Mutating a nanobody against a PTS EIIA component

The target is the EIIA 2 component of a phosphoenolpyruvate-dependent sugar PTS family porter from Coriobacteriales.

Target sequence: MNAMAEVLKRENVQIVDACQDWKDAVHVAVQPLVDQGYVTAGYIDGIISNAEEYGPYFVIAPELALLHARPEQGVIRRQLAVSVVRAGIVFKEGAQPVHLLVTLAATDPDGHIEAMRTLATMFSDPASIRAIIDAKTPDEIYELFTRDI

Starting nanobody, numbered sequentially along the chain: QVQLVESGGGVVQPGRSLRLSCAASGSISIKFRMGWYRQAPGKQRELVASIAVDKGRTNYADSVKGRFTISRDNSKNTMYLQMNSLKPEDTAVYYCYALALAVDDDGFGLLYLYWGQGTQVTVSS

Structure prediction before any mutation:
Amino acid sequence: MNAMAEVLKRENVQIVDACQDWKDAVHVAVQPLVDQGYVTAGYIDGIISNAEEYGPYFVIAPELALLHARPEQGVIRRQLAVSVVRAGIVFKEGAQPVHLLVTLAATDPDGHIEAMRTLATMFSDPASIRAIIDAKTPDEIYELFTRDI
Amino acid sequence: QVQLVESGGGVVQPGRSLRLSCAASGSISIKFRMGWYRQAPGKQRELVASIAVDKGRTNYADSVKGRFTISRDNSKNTMYLQMNSLKPEDTAVYYCYALALAVDDDGFGLLYLYWGQGTQVTVSS
Repeated sequence: MNAMAEVLKRENVQIVDACQDWKDAVHVAVQPLVDQGYVTAGYIDGIISNAEEYGPYFVIAPELALLHARPEQGVIRRQLAVSVVRAGIVFKEGAQPVHLLVTLAATDPDGHIEAMRTLATMFSDPASIRAIIDAKTPDEIYELFTRDI
Repeated sequence: QVQLVESGGGVVQPGRSLRLSCAASGSISIKFRMGWYRQAPGKQRELVASIAVDKGRTNYADSVKGRFTISRDNSKNTMYLQMNSLKPEDTAVYYCYALALAVDDDGFGLLYLYWGQGTQVTVSS
């Protein structure tokens, strides 16, 4: 069991068929954490504003977006969410579609850095990303995410 | 901001070797992982090799295992890809990448995936 099992809840794992565009995908992926009080609605706005300013920085592997912003942009409590979008999302014209969206909410500097390091390590092998994307149920995604990479 | 510059590409005959280099420069950031992707015409970009910056743990695509070796020179902030026993199917543009965190004054930052501009490797008889 990896450190993510202490943070990720089964209810924060979802599979959706499609989103309207990349901004809608950010809303869909982050909204569960807003509804549960882990982040403010401003966190969604912060992620979108960062991407409009810096480009889609959160695309950290060909099929994976790690949706995150600075904690002062709206984090209340530490949490993760996982969303698989079947149709995929194109964040930049000409780029490969992204199917896996992981949302990170971290509250302190050391925890923020360590969470990003852990996630970057977990997803360094594209096969790990593909296995999650191909999962048939949210429970299967949860098990893959919390047992191994 | 991190900049990545690849070098060492070229045209070689099958069975020969090439060594790619990737020099990283720019504003200080915490680099978590660096590596190489490649893209052949009409195909998607695929992982070739990666290396963890802190502990040196490597990962290789099955198609290059035993032939390619990734390494880093910590003192020069440079990464290398030694490509031995090259085959025509290795023909592609090779892109260096770095996954890095820019840490601001209060210890928070954004994770970025940086790409180089690519270097062409062509393996033909």

However plausible they look, all structures and binding effects here are computed, not measured.

The first candidate combines S50R in CDR2 with Y112E in CDR3, and predicted target engagement drops sharply from the start. Binder S50 only grazes target S124, while binder Y112 rests against target Y54 and Y57. The mutant cannot be placed reliably, so lost aromatic packing is only a possible cause. The starting design remains the current lead.

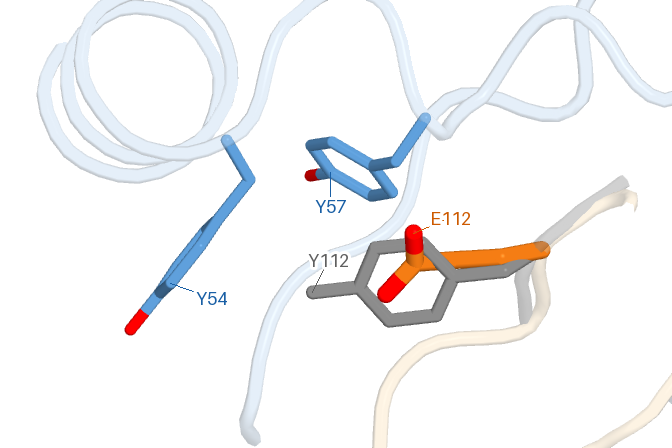
Y112E near target Y54 and Y57, with the old side chain gray, the new one orange and target residues blue. Dashes in these pictures mark polar contacts in a single prediction; a bond that most other predictions lack is treated as absent in the text.

According to the prediction, L110D with Y112D makes the binder much worse at holding the target. Both original CDR3 residues lie against target Y54 and Y57, and the leucine also reaches target N50. No dependable pose emerges, but short, charged aspartates are presumably poor partners for those rings.

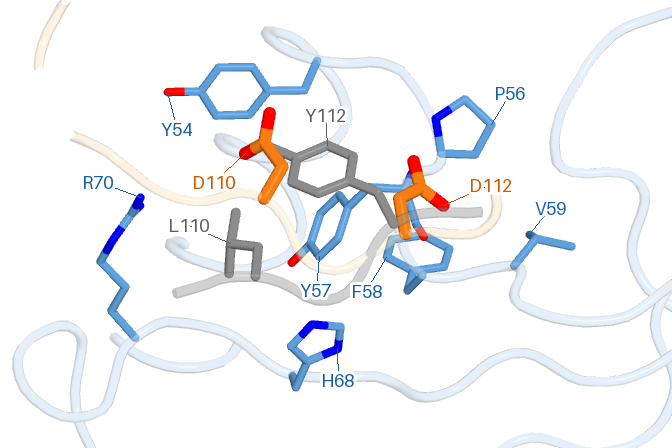
L110D and Y112D overlaid on the earlier pose, near target Y54, Y57, H68 and R70.

With R33V in CDR1 and F108M in CDR3, computed affinity is much higher. The valine keeps the arginine's contact with target S124 and adds A120, suggesting that a compact nonpolar group suits this helix face. The methionine retains target P71, D108 and P109 but gives up T107 and H112. Neither mutation is tested alone, and both go into the current lead.

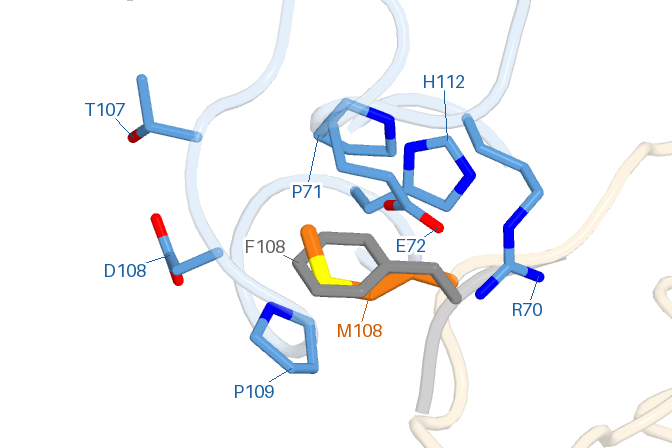
F108M among target P71, T107, D108, P109 and H112.

For D54Y in CDR2 plus G109A in CDR3, the predicted outcome is a loss of affinity. Binder residue 54 still leans on target R117, and binder residue 109 keeps its backbone hydrogen bond to target H112. The contacts do not explain the decline.

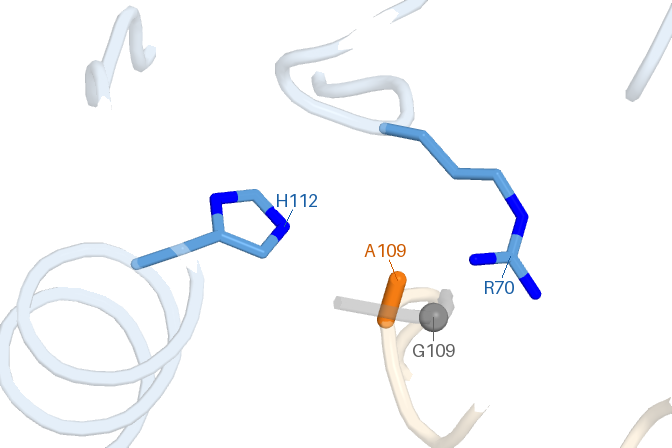
G109A beside target R70 and H112.

The modeled complex suggests that M108D with L110E loosens binding. The aspartate trades packing against target P71, D108 and P109 for a salt bridge to target R70, close to the like-charged E72. The glutamate hydrogen-bonds to target H68 but abandons N50, Y54, Y57 and A69. The new polar contacts apparently do not repay the lost packing, and binder G109 also loses its bond to target H112.

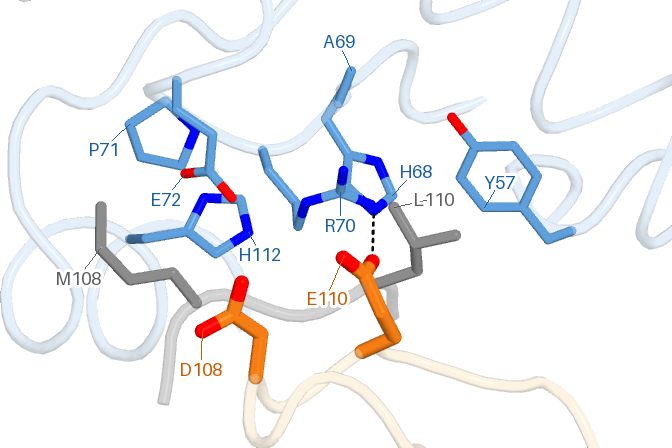
L110E and M108D with target Y57, H68, R70, P71 and E72.

M108F paired with L113Y, both in CDR3, greatly reduces predicted engagement. The phenylalanine regains target T107 and H112, while the tyrosine keeps target I60, bonds to its backbone and adds target A61. Elsewhere, however, binder Y37 leaves target P62 and binder L99 leaves target A120. A ring at 113 may disturb the neighboring packing, though this pair cannot establish that.

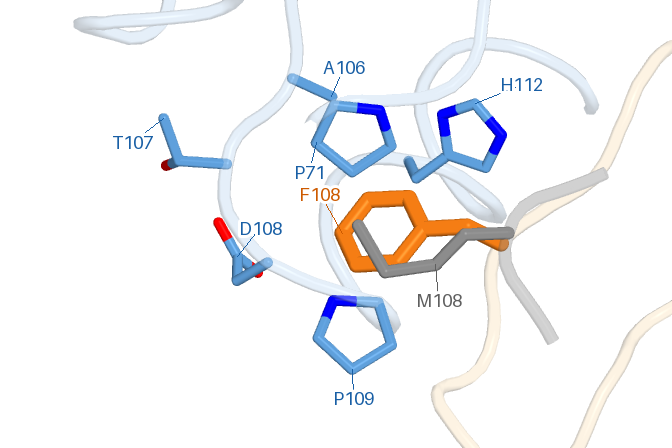
M108F near target P71, T107, P109 and H112.

L101E and M108Q, again in CDR3, leave the binder with a weaker predicted hold. The glutamate still meets target I113 and M116, putting a charge against hydrophobic side chains. The glutamine loses the methionine's contacts around the target prolines and merely brushes target R70. Both sites seem to prefer nonpolar residues.

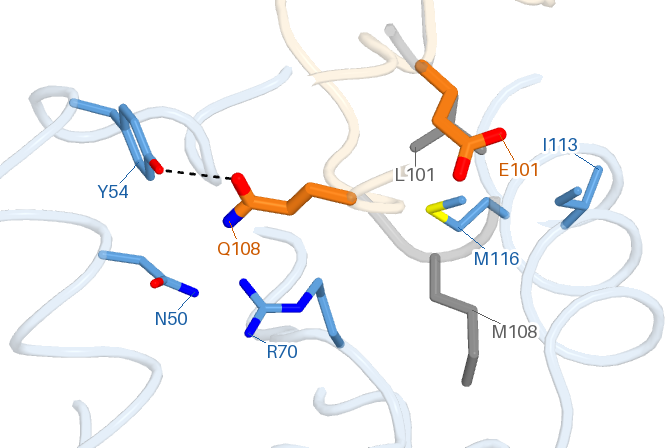
M108Q and L101E, with the old binder overlaid on the new pose, near target R70, I113 and M116.

The candidate carrying A52H and N59T in CDR2 has lower modeled affinity than the current lead. The histidine settles against target T121, which alanine hardly reaches, but the threonine gives up target D125 and only skims S124. That exchange may be unfavorable, though either mutation could be responsible.

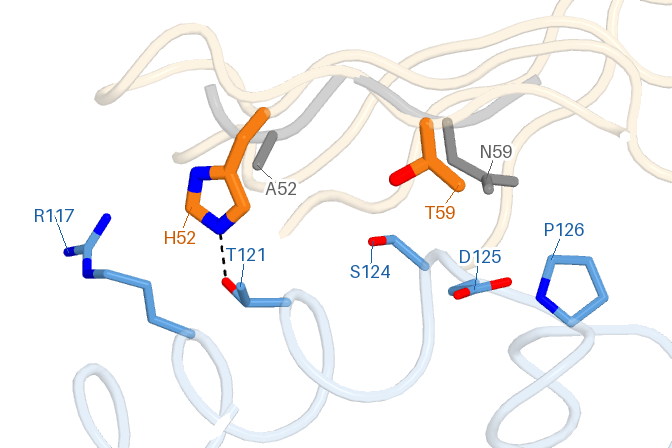
A52H and N59T alongside target T121, S124 and D125.

For M108W with L110V, the prediction is a gain of affinity. The tryptophan keeps target P71, D108 and P109, adds R70, A106 and H112, and hydrogen-bonds to that histidine. The smaller valine withdraws from target N50, Y54, Y57 and A69, while binder R45 gains a backbone bond to target Q96. An indole offers both a broad surface and a hydrogen-bond donor, which plausibly suits this site, but the credit belongs to the pair. Both join the current lead.

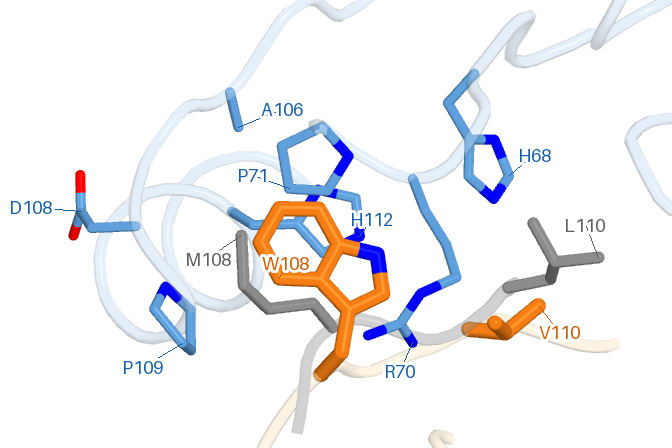
M108W and L110V with target H68, R70, P71, P109 and H112.

In the model, D106H with G107D in CDR3 loosens binding considerably. Binder D106 forms a salt bridge with target R70, whereas histidine finds no stable partner and the new aspartate scarcely reaches that arginine. Binder F32 also loses target M116 and A120. The charge probably needs precise placement, and replacing glycine may constrain the loop.

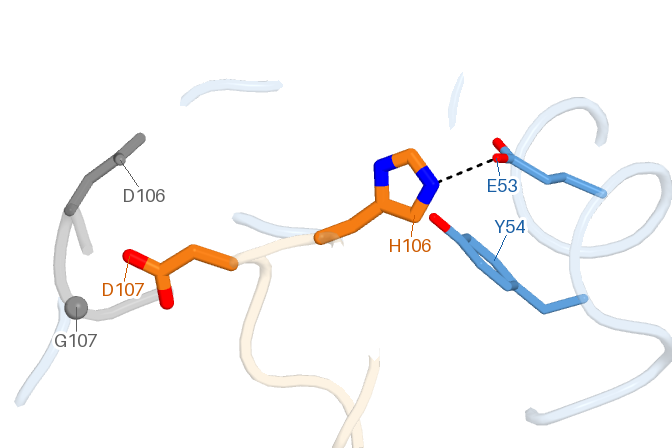
D106H and G107D, with the old binder overlaid on the new pose, near target E53 and Y54.

V33S together with D54K strongly reduces computed engagement. The serine loses the valine's packing against target A120 and hardly meets S124. Binder D54 has no stable contact in the current lead, and lysine there puts a positive charge near target R117. Lost packing and repulsion could both contribute.

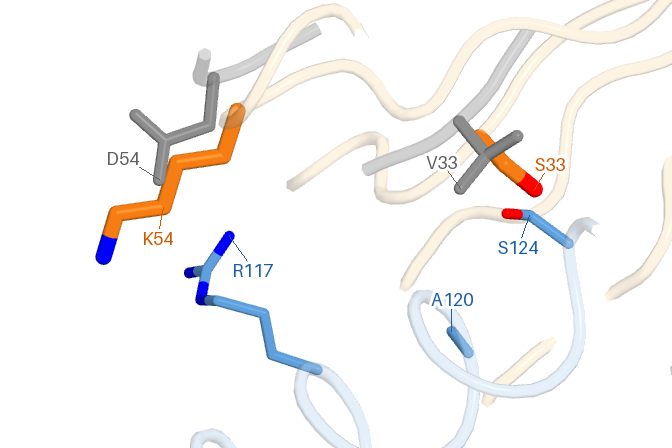
V33S and D54K facing target R117, A120 and S124.

The prediction has D106S plus W108P making the binder far worse at holding the target. Serine drops the salt bridge to target R70, and proline replaces all the tryptophan's contacts with a backbone bond to that arginine. This likely removes two CDR3 anchors at once.

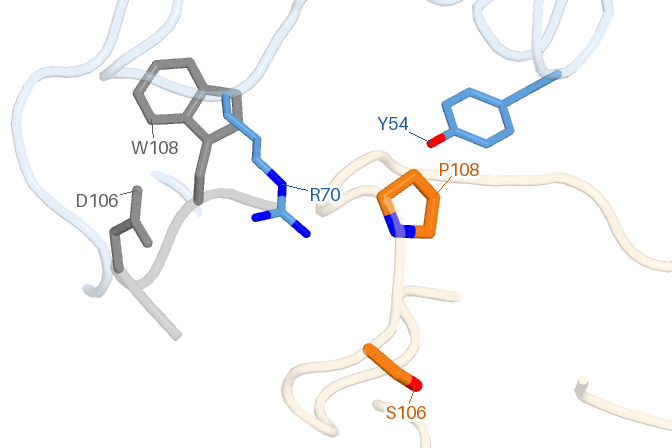
W108P and D106S, with the old binder overlaid on the new pose, near target Y54 and R70.

With N59S and G109S, expected affinity is about the same as the current lead's. Binder S59 keeps target D125 but not S124, and binder S109 preserves the bond to target H112, as a backbone interaction can. This candidate is not carried forward.

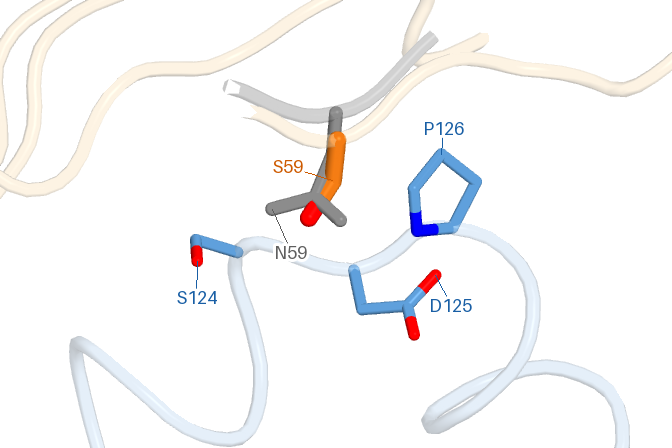
N59S beside target S124, D125 and P126.

For R57K with N59S, both in CDR2, the predicted result is a gain of affinity. Lysine, like arginine, only grazes target I149, and serine again keeps target D125. Elsewhere, binder A61 picks up target P126 and binder L111 picks up target I60. The mutated residues' own contacts explain little, so a subtle reseating may be involved. The current lead takes both mutations.

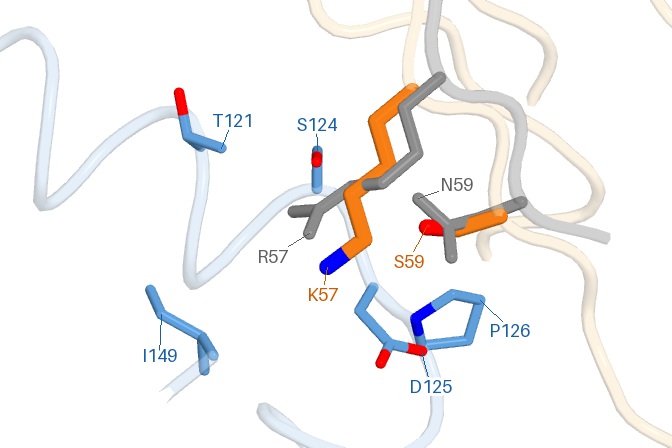
N59S and R57K with target S124, D125, P126 and I149.

The modeled complex suggests that S50Q with L113F loosens binding greatly. The glutamine keeps the serine's packing and hydrogen bond with target S124, and the phenylalanine keeps target I60 and A61. Yet binder L47 loses target S124, binder A61 loses target P126, and binder W108 loses its hydrogen bond to target H112. The extra bulk may push other parts of the interface out of position.

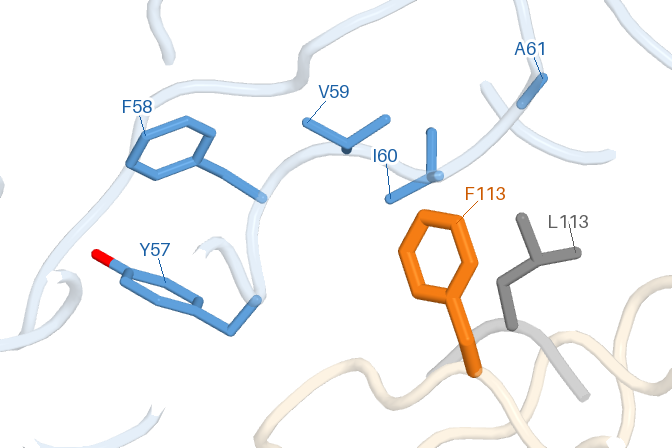
L113F near target Y57, V59, I60 and A61.

The best design overall carries R33V, R57K, N59S, F108W and L110V, and is predicted to bind far better than the start, with a confidently modeled interface.

Final sequence: QVQLVESGGGVVQPGRSLRLSCAASGSISIKFVMGWYRQAPGKQRELVASIAVDKGKTSYADSVKGRFTISRDNSKNTMYLQMNSLKPEDTAVYYCYALALAVDDDGWGVLYLYWGQGTQVTVSS

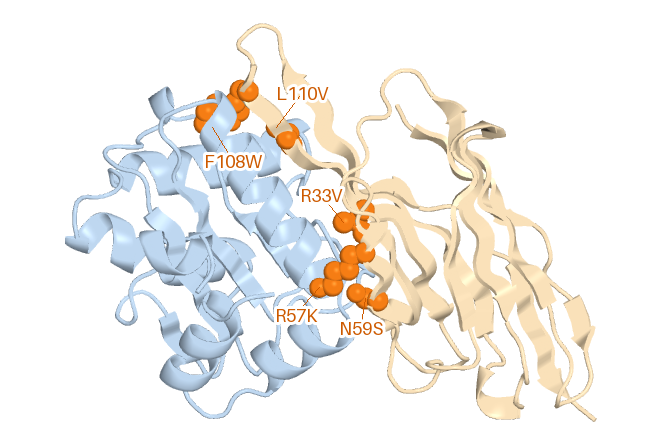
The whole final complex, with the target pale blue, the binder pale orange and side chains that differ from the start as orange spheres.

The predictions favor a binder whose CDR3 sets a tryptophan at 108 against target P71, P109 and H112, with aspartates at 104 and 106 pairing with target R70 and the backbone of G109 bonding to target H112. Binder leucines at 99, 101, 111 and 113 cover target I60, I113 and M116. Along the target stretch from M116 to P126, they favor an aromatic at binder position 32, a compact hydrophobe at 33 and small serines at 50 and 59. The framework contributes too, with Y37 and W115 on target P62, and Q44 and R45 at target Q96.

Because mutations come in pairs, the warnings are inferences. The predictions argue against acids at binder positions 101, 110 and 112, aspartate, glutamine or proline at 108, removing the charge at 106, a positive charge near target R117, and added bulk at binder positions 50 and 113.